How does an antibody grip a surface that mixes exposed hydrophobic side chains, polar groups and clusters of charge? The site considered here, on ribosome-binding factor A from a Flavobacteriales bacterium, spreads all of these across helices, strands and loops. Any polar group the binder covers loses water and needs a replacement partner, and any hydrophobic side chain must fit the space available.

Target sequence: MSSVRQNKVARLLLKELSIIFQQNGLDWFPNTMVSVTVVRVAPDFSFAKVYLSVFGDIEPKECIKAANLQAKMIRGILGGQIKSQLRITPEIAFYLDDSLDYAEALDEAFKTL

Starting antibody Fv: VH: QVQLLESGAELARPGASVKLSCKASGYDFVVYYMQWVRQRPGQGLEWIGAIGTSSGNTRYSQKFKGKATLTADTSSSTASMQLSSLASEDSAVYYCAREGVYEAYWGQGTSVTVSS VL: DIQMTQSPSSLSASLGGKVTITCKANQDISNRLAWYQHKPGKGPRLLIYYAKKLESGISSRFSGSGSGRDYSFSISNLEPEDAATYYCLQYRSLPPTFGGGTKLEIK

A model of the two together, with the target as the first chain:
Amino acid sequence: MSSVRQNKVARLLLKELSIIFQQNGLDWFPNTMVSVTVVRVAPDFSFAKVYLSVFGDIEPKECIKAANLQAKMIRGILGGQIKSQLRITPEIAFYLDDSLDYAEALDEAFKTL
Amino acid sequence: QVQLLESGAELARPGASVKLSCKASGYDFVVYYMQWVRQRPGQGLEWIGAIGTSSGNTRYSQKFKGKATLTADTSSSTASMQLSSLASEDSAVYYCAREGVYEAYWGQGTSVTVSS
Amino acid sequence: DIQMTQSPSSLSASLGGKVTITCKANQDISNRLAWYQHKPGKGPRLLIYYAKKLESGISSRFSGSGSGRDYSFSISNLEPEDAATYYCLQYRSLPPTFGGGTKLEIK
């Protein structure tokens, strides 16, 4: 089970990343809607897994690959948006919100609690 | 509790316009897209389009380009759809839905009746 | 647009029975398929997503299967509240498109 602080940071990242993808998604992913669905933050806040829903012409796996190639740039934008709230921006990686991957992540988290 | 509350029934003449609203509560409005779907009498469901509630960026089904205009107002947590140049085939129940596929939150539907 | 062919358009079944509904896409949709229950006067209710995953709070009497272009949806141990119209939805490509619906009556 995540701590209260982990949950608060995850909600902040979800909101700010959602805004980033809403603002830039048309340029980054032509004819495709990409939205952030879940954010999981490591206990030490060094890393965040960002789950994306992909809806459109571009293959979902290609969208994830493209997002990860741009992860450093996206983290830079995110850092600018949250600098008043977090001293250090977590590293980020993007994953497909495939129901299989999501279900496995939930099961694994519950087993370690 | 997540709730999407749609505006009341509309009666319009051919050629007119109507604006339907969908007021969201129970969640952070700017995080999710808002989608619109319709059902004509005796017909199945048709996707109209979606709007990024913080960005205002829209996507439309080709059938509804020029017919539907989606907007969102973050200060009131309200998504709206304007339907223009109404014709009898636009008589339908119109639903808003928050990303519909992974989150199962839908409005109750707004009936639009176009009669000459 | 991806076309979804849903069958049958209607069916009638007895309490405690089982029904199966199919949807066929005109191209591969890679399991980006949802199943909805729709009752008059209410918004549609999500039952199944990603072809096989049960939405939170939905009875395990509902199930989905299939891959590629061919998908099936089943309701076991039918109850009176299962009387509704059921729709598949593909969300692989924009615009998302629904099947034509299946009206289920319980006799």

None of these antibodies has been made or assayed, so every structure and binding effect is a computed prediction. Heavy-chain residues carry the prefix H:, light-chain residues carry L:, and target residues have no prefix. Numbering is sequential along each chain and follows no antibody scheme. Each variant is built on and compared with the incumbent, the best design so far, which at first is the starting Fv.

What does H:G52N + L:Y49I do? H:G52, in CDR-H2, only grazes Q22, and the framework residue L:Y49 has no stable contact with the target.

Prediction: The effect is strongly negative, and the incumbent stays. The variant cannot be placed reliably on the target. The neighbors of H:G52 hydrogen-bond to Q22, so a side chain here may disturb that loop, but the two changes are not separated.

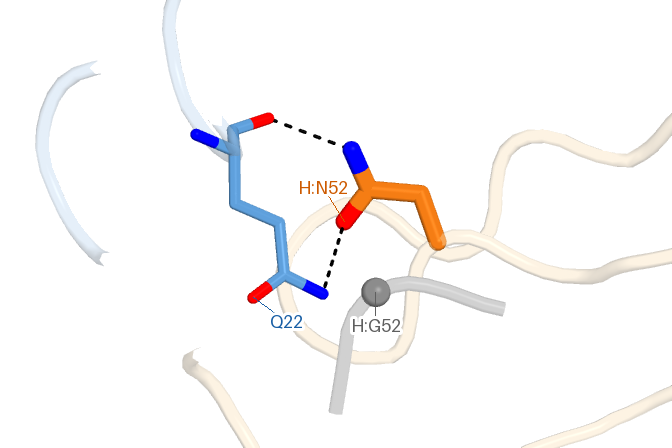
H:G52N is shown beside Q22, with the old side chain in gray, the new in orange and target residues in blue. Throughout, dashed lines are the polar contacts of just the one model drawn; the discussion ignores those that don't recur across predictions.

How does H:D28N + L:L94G fare? H:D28, in CDR-H1, forms a salt bridge with K15, while L:L94, in CDR-L3, rests against M33, F55 and G56.

Prediction: The variant is predicted to bind far more weakly and is dropped. No dependable binding geometry emerges. A charge pair and a hydrophobic side chain are removed together, and either loss could be responsible.

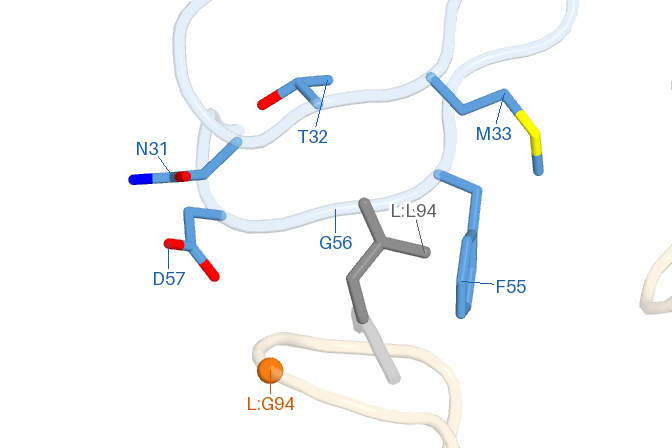
L:L94G is shown with N31, M33, F55 and G56.

What follows from H:Y32E + L:Y50R? H:Y32, in CDR-H1, brushes Q22, and L:Y50, in CDR-L2, lies against D98 and S99.

Prediction: This pair is computed to be highly unfavorable, leaving the incumbent in place. Its position on the target is uncertain. Arginine might seem suited to D98, but both changes trade an aromatic ring for a charge, which may cost packing or require shedding water.

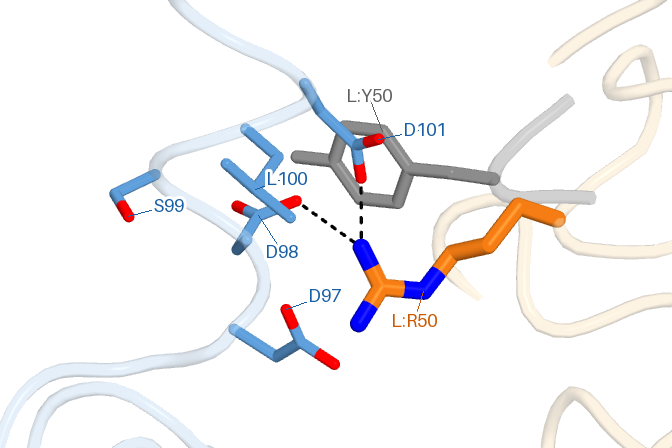
L:Y50R is shown near D97, D98 and S99.

What happens with H:G100I + L:R32Q? H:G100, in CDR-H3, makes no lasting target contact, and L:R32, in CDR-L1, lightly touches P60, L96 and D98.

Prediction: The effect is positive, and this variant becomes the incumbent. H:I100 reaches F55, and L:Q32 hydrogen-bonds to the backbone of V54. Added hydrophobic contact and a satisfied backbone group are both plausible reasons, though neither change can be credited alone.

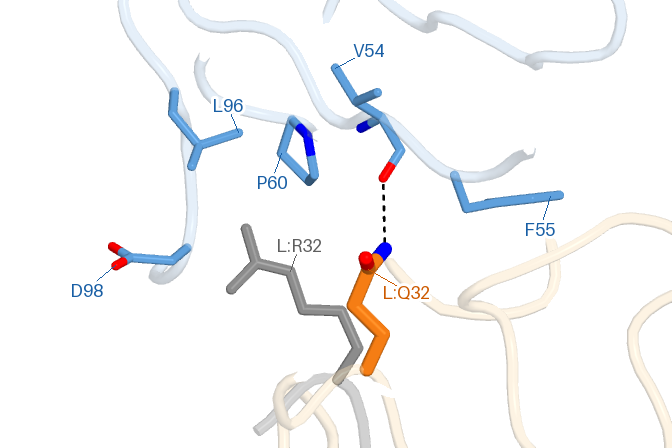
L:R32Q is shown among V54, F55, P60, L96 and D98.

What does H:G52A do by itself? The glycine has only a glancing contact with Q22.

Prediction: Binding is predicted to be much weaker, so the glycine stays. The complex no longer has a reliable arrangement. Since even a methyl group is too much, the loop probably needs either the empty space or a backbone shape that glycine allows. The same constraint could explain the earlier H:G52N result.

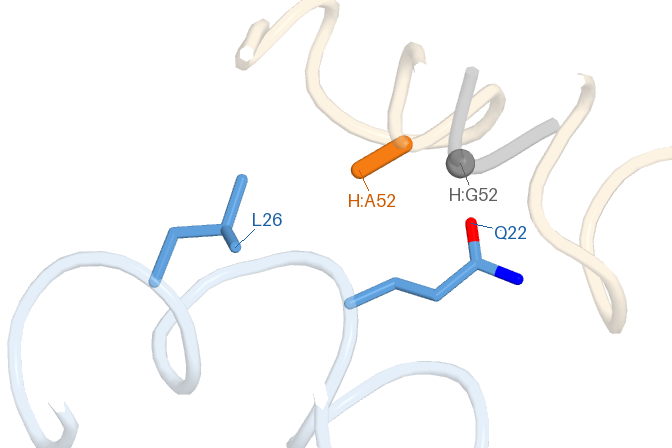
H:G52A is shown near Q22 and L26.

How does L:Y91E compare with the incumbent? The tyrosine, in CDR-L3, sits against F55.

Prediction: The change is computed to be unfavorable and is not kept. The glutamate still touches F55, and L:Y50 gains contact with D97. A carboxylate is probably a poor substitute for a ring here, since phenylalanine offers it no hydrogen bond or opposite charge.

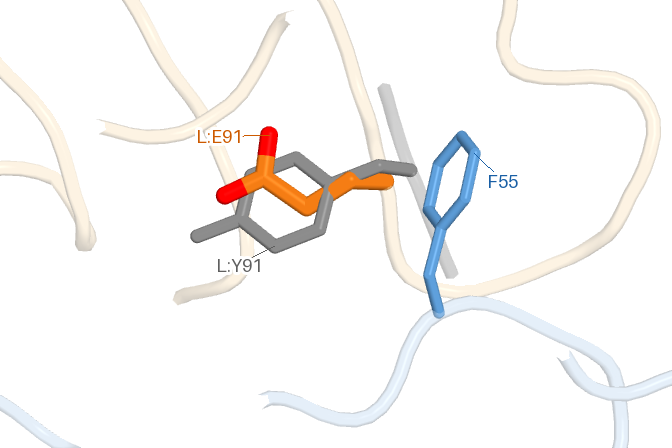
L:Y91E is shown beside F55.

What is the effect of L:Y49L? This framework tyrosine has no persistent contact with the target.

Prediction: The effect is neutral, and the incumbent stands. Leucine also stays clear of the target. Elsewhere, a backbone hydrogen bond with G56 shifts from L:R92 to L:Y91, L:Q32 meets P60, L:S93 bonds to D57, and H:R59 leaves N31, all without net benefit.

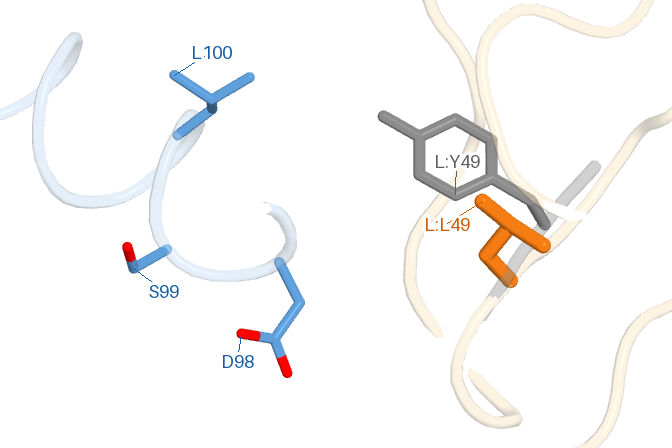
L:Y49L is shown with D98, S99 and L100.

What comes of H:E99L + L:Y91F? H:E99, in CDR-H3, hydrogen-bonds to S35, and L:Y91 contacts F55.

Prediction: The variant is predicted to bind more tightly and takes over as incumbent. L:F91 keeps the F55 contact and forms a backbone hydrogen bond with G56, while H:L99 just reaches F55. H:V31 gains S18, H:I100 gains S53, and H:Y102 bonds to D97, although H:D28 and H:V31 lose K15, salt bridge included. Removing a charge and a hydroxyl near F55 may make that patch easier to bury, but their separate contributions are unknown.

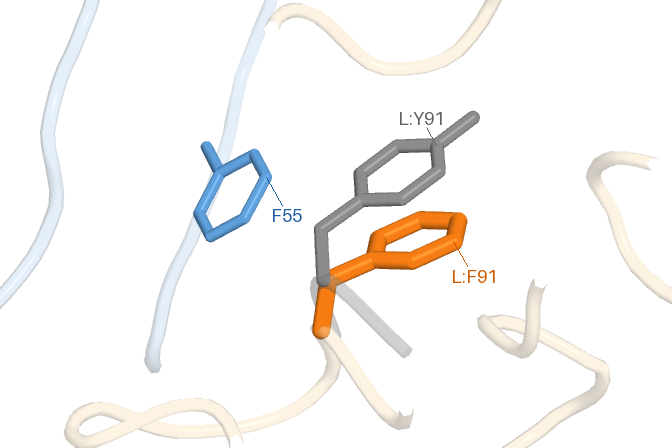
L:Y91F is shown next to F55.

How does H:L99Y + L:L94F perform? H:L99 skims F55. L:L94 contacts N31, M33, F55 and G56, and its backbone hydrogen-bonds to N31 and D57.

Prediction: The effect is strongly negative, and both leucines remain. H:Y99 does settle against F55, but L:F94 loses M33 and the hydrogen bonds, keeping only faint contacts. The rigid ring probably fits poorly where leucine nests, though the tyrosine may share the blame.

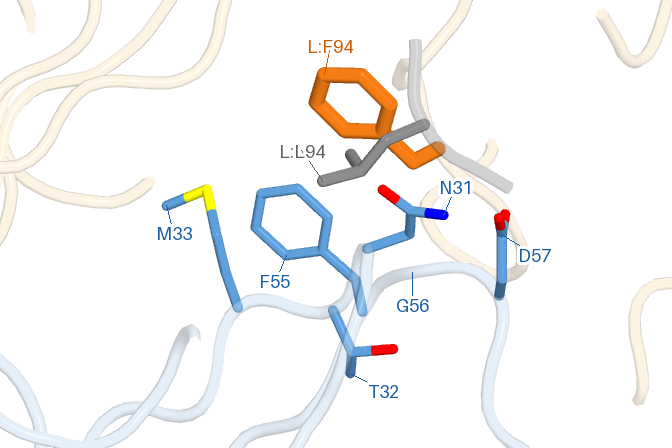
L:L94F is shown with N31, M33, F55, G56 and D57.

What results from L:Y49R + L:Y50F? L:Y49 now lies just within reach of D98, S99 and L100, and L:Y50 rests on D98.

Prediction: The pair is computed to be unfavorable, so the incumbent holds. L:F50 keeps the D98 contact, but L:R49 only brushes that aspartate and forms no salt bridge. L:L94 also loses its bond to N31. An unpaired charge or the missing hydroxyl could account for the decline.

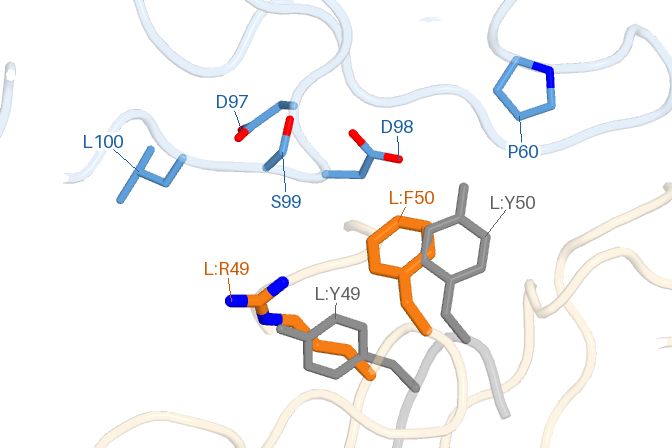
L:Y49R + L:Y50F is shown near D97, D98, S99 and L100.

What about H:T53L + H:I100L? The backbone of H:T53, in CDR-H2, hydrogen-bonds to Q22, and H:I100 lies against S53.

Prediction: This variant is predicted to bind far more weakly and is set aside. H:L53 keeps its backbone bond, but H:S55 loses one to the Q22 backbone, and H:L100 contacts T37 in place of S53. New interactions of H:V31 with Q22 and L:K53 with D98 do not compensate. Both replaced residues branch at the beta carbon, so leucine may alter the shape of either loop.

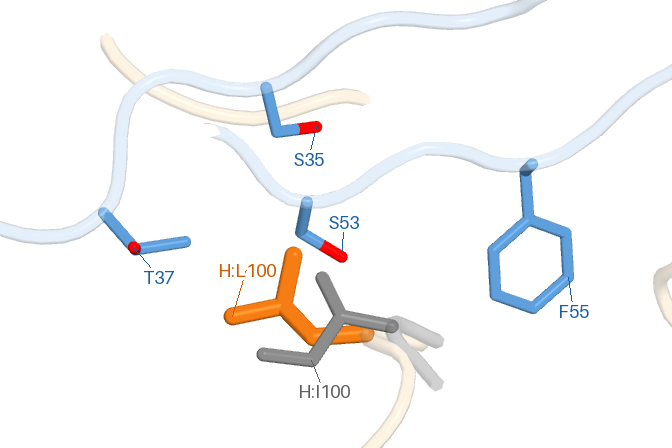
H:I100L is shown with S35, T37, S53 and F55.

What does H:V31I + L:S30K bring? H:V31, in CDR-H1, contacts L14 and S18, while L:S30, in CDR-L1, grazes E59.

Prediction: The effect is neutral, and neither change is carried forward. H:I31 keeps the same partners, and L:K30 forms a salt bridge with E59. A charge pair at the rim may gain little over interactions with water, particularly as E59 already has a partner in L:R92.

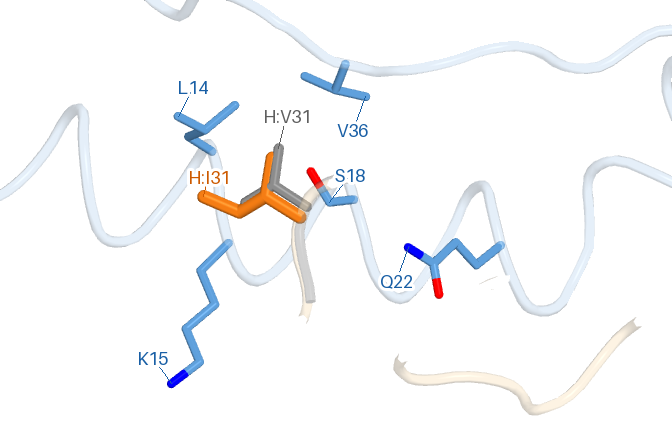
H:V31I is shown near L14, K15 and S18.

How does L:Y49F affect binding? The tyrosine makes marginal contacts with D98, S99 and L100.

Prediction: Binding is predicted to be about the same, and the tyrosine stays. Phenylalanine has no consistent target contact. Together with L:Y49L, this suggests that neither the hydroxyl nor the ring contributes much.

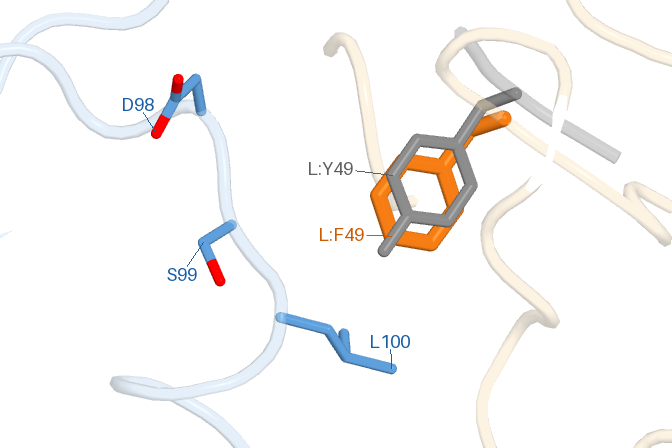
L:Y49F is shown with D98, S99 and L100.

What does H:T58A do? This CDR-H2 threonine has no sustained contact with the target.

Prediction: The change is computed to be neutral and is not adopted. Alanine makes no contact either. Although H:N57 and H:R59 both engage the target, the side chain between them probably faces away.

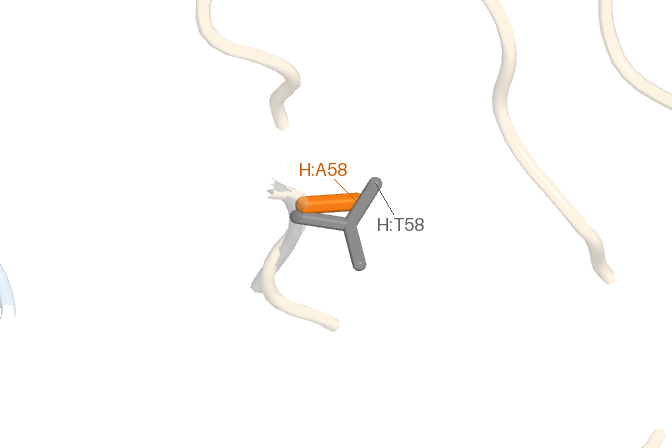
H:T58A is shown, with no target residue close enough to draw.

Where does H:Y32P + L:L94F lead? H:Y32 lightly touches Q22 and T37. L:L94 lies against N31, M33, F55 and G56, with backbone bonds to N31 and D57.

Prediction: The effect is negative, and the incumbent is retained. H:P32 grazes Q22, while L:F94 again loses M33 and its hydrogen bonds. H:L99 gains contact with M33 and F55 and H:V31 bonds to Q22, but H:I100 leaves S53. The same losses in both L:L94F variants point to a poor fit for phenylalanine, although that change is never tested alone.

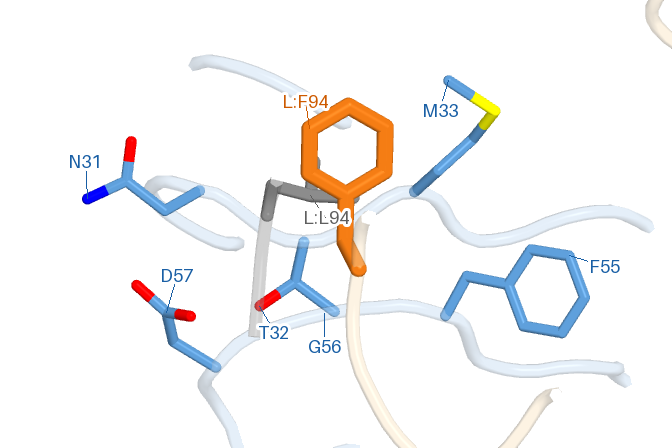
L:L94F is shown among N31, M33, F55, G56 and D57.

How does H:I100H fare? The isoleucine rests against S53, on a target strand.

Prediction: The variant is predicted to bind more weakly, so isoleucine stays. Histidine contacts T37 and hydrogen-bonds to S53, while L:L94 loses its bond to N31. The new hydrogen bond may not repay the cost of burying a polar ring. Shape may matter too, since the variant with leucine here also falls short.

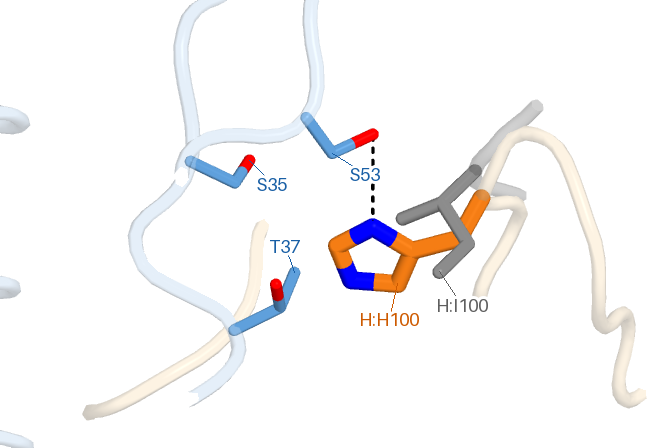
H:I100H is shown near S35, T37 and S53.

What is the effect of L:P96L? The proline, in CDR-L3, contacts F55.

Prediction: The change is computed to be favorable, making this variant the incumbent. Leucine keeps the F55 contact, and H:L99 now sits firmly against that ring too. The larger, more flexible side chain probably completes the hydrophobic enclosure of F55.

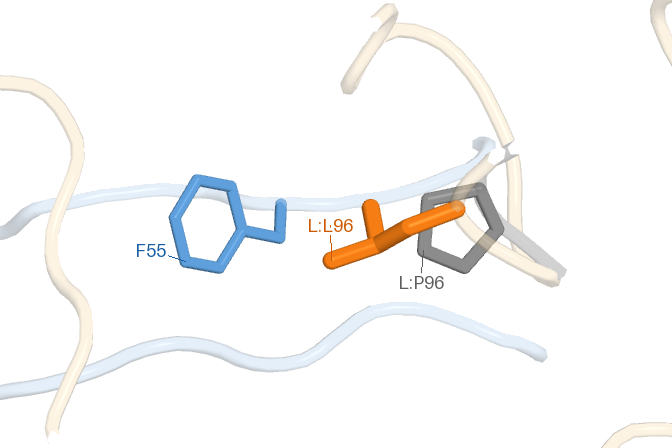
L:P96L is shown beside F55.

What happens with L:K53E? The lysine, in CDR-L2, hydrogen-bonds to the backbone of D98.

Prediction: The effect is neutral, and the lysine is kept. Glutamate makes no lasting target contact, while H:Y102 gains one with S99. Tolerance of a charge reversal suggests an exposed position whose hydrogen bond is worth little.

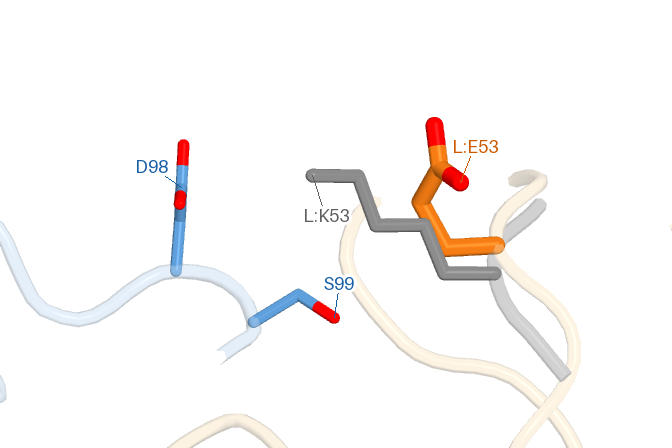
L:K53E is shown near D98 and S99.

The best design overall carries H:E99L + H:G100I + L:R32Q + L:Y91F + L:P96L. It is predicted to bind far more tightly than the starting Fv, and its interface is modelled with confidence.

Final sequence: VH: QVQLLESGAELARPGASVKLSCKASGYDFVVYYMQWVRQRPGQGLEWIGAIGTSSGNTRYSQKFKGKATLTADTSSSTASMQLSSLASEDSAVYYCARLIVYEAYWGQGTSVTVSS VL: DIQMTQSPSSLSASLGGKVTITCKANQDISNQLAWYQHKPGKGPRLLIYYAKKLESGISSRFSGSGSGRDYSFSISNLEPEDAATYYCLQFRSLPLTFGGGTKLEIK

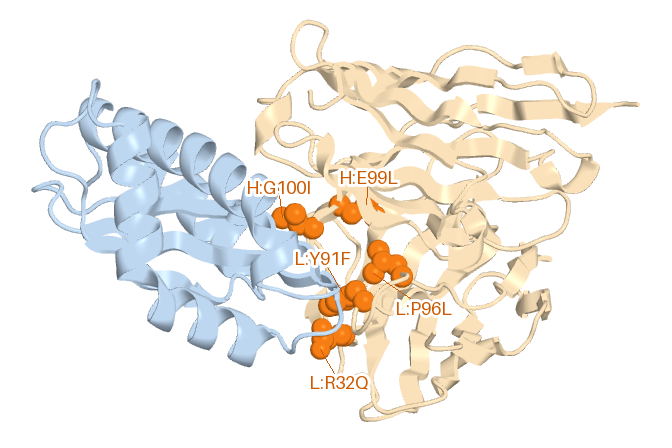
The whole final complex is shown with the target in pale blue, the binder in pale orange and side chains that differ from the start as orange spheres.

For this target, the predictions favor a hydrophobic enclosure around F55, built from H:L99, H:V101, L:F91, L:L94 and L:L96. Of these, only the leucine at L:96 is shown to help as a single change. Isoleucine suits H:100, against T37 and S53, and the favored design has glutamine at L:32, beside P60. Leucine at L:94 also covers M33, along with H:Y33, H:A50 and H:R59.

The other anchor is Q22, which the models surround with hydrogen bonds from H:T53, H:S54, H:S55 and H:N57. That loop calls for small, polar residues and for glycine at H:52. Further hydrogen bonds join CDR-L3 to G56 and D57, and H:Y102 to D97.

The predictions disfavor a side chain at H:52, a carboxylate at L:91 and histidine at H:100. Less certainly, because the evidence comes from paired changes, they disfavor glycine or phenylalanine at L:94 and replacing the tyrosines at H:32 and L:50. Adjusting charges at the rim, as at L:30 and L:53, brings no predicted gain, so the computed preference is for a close nonpolar fit around F55 with the Q22 loop left intact.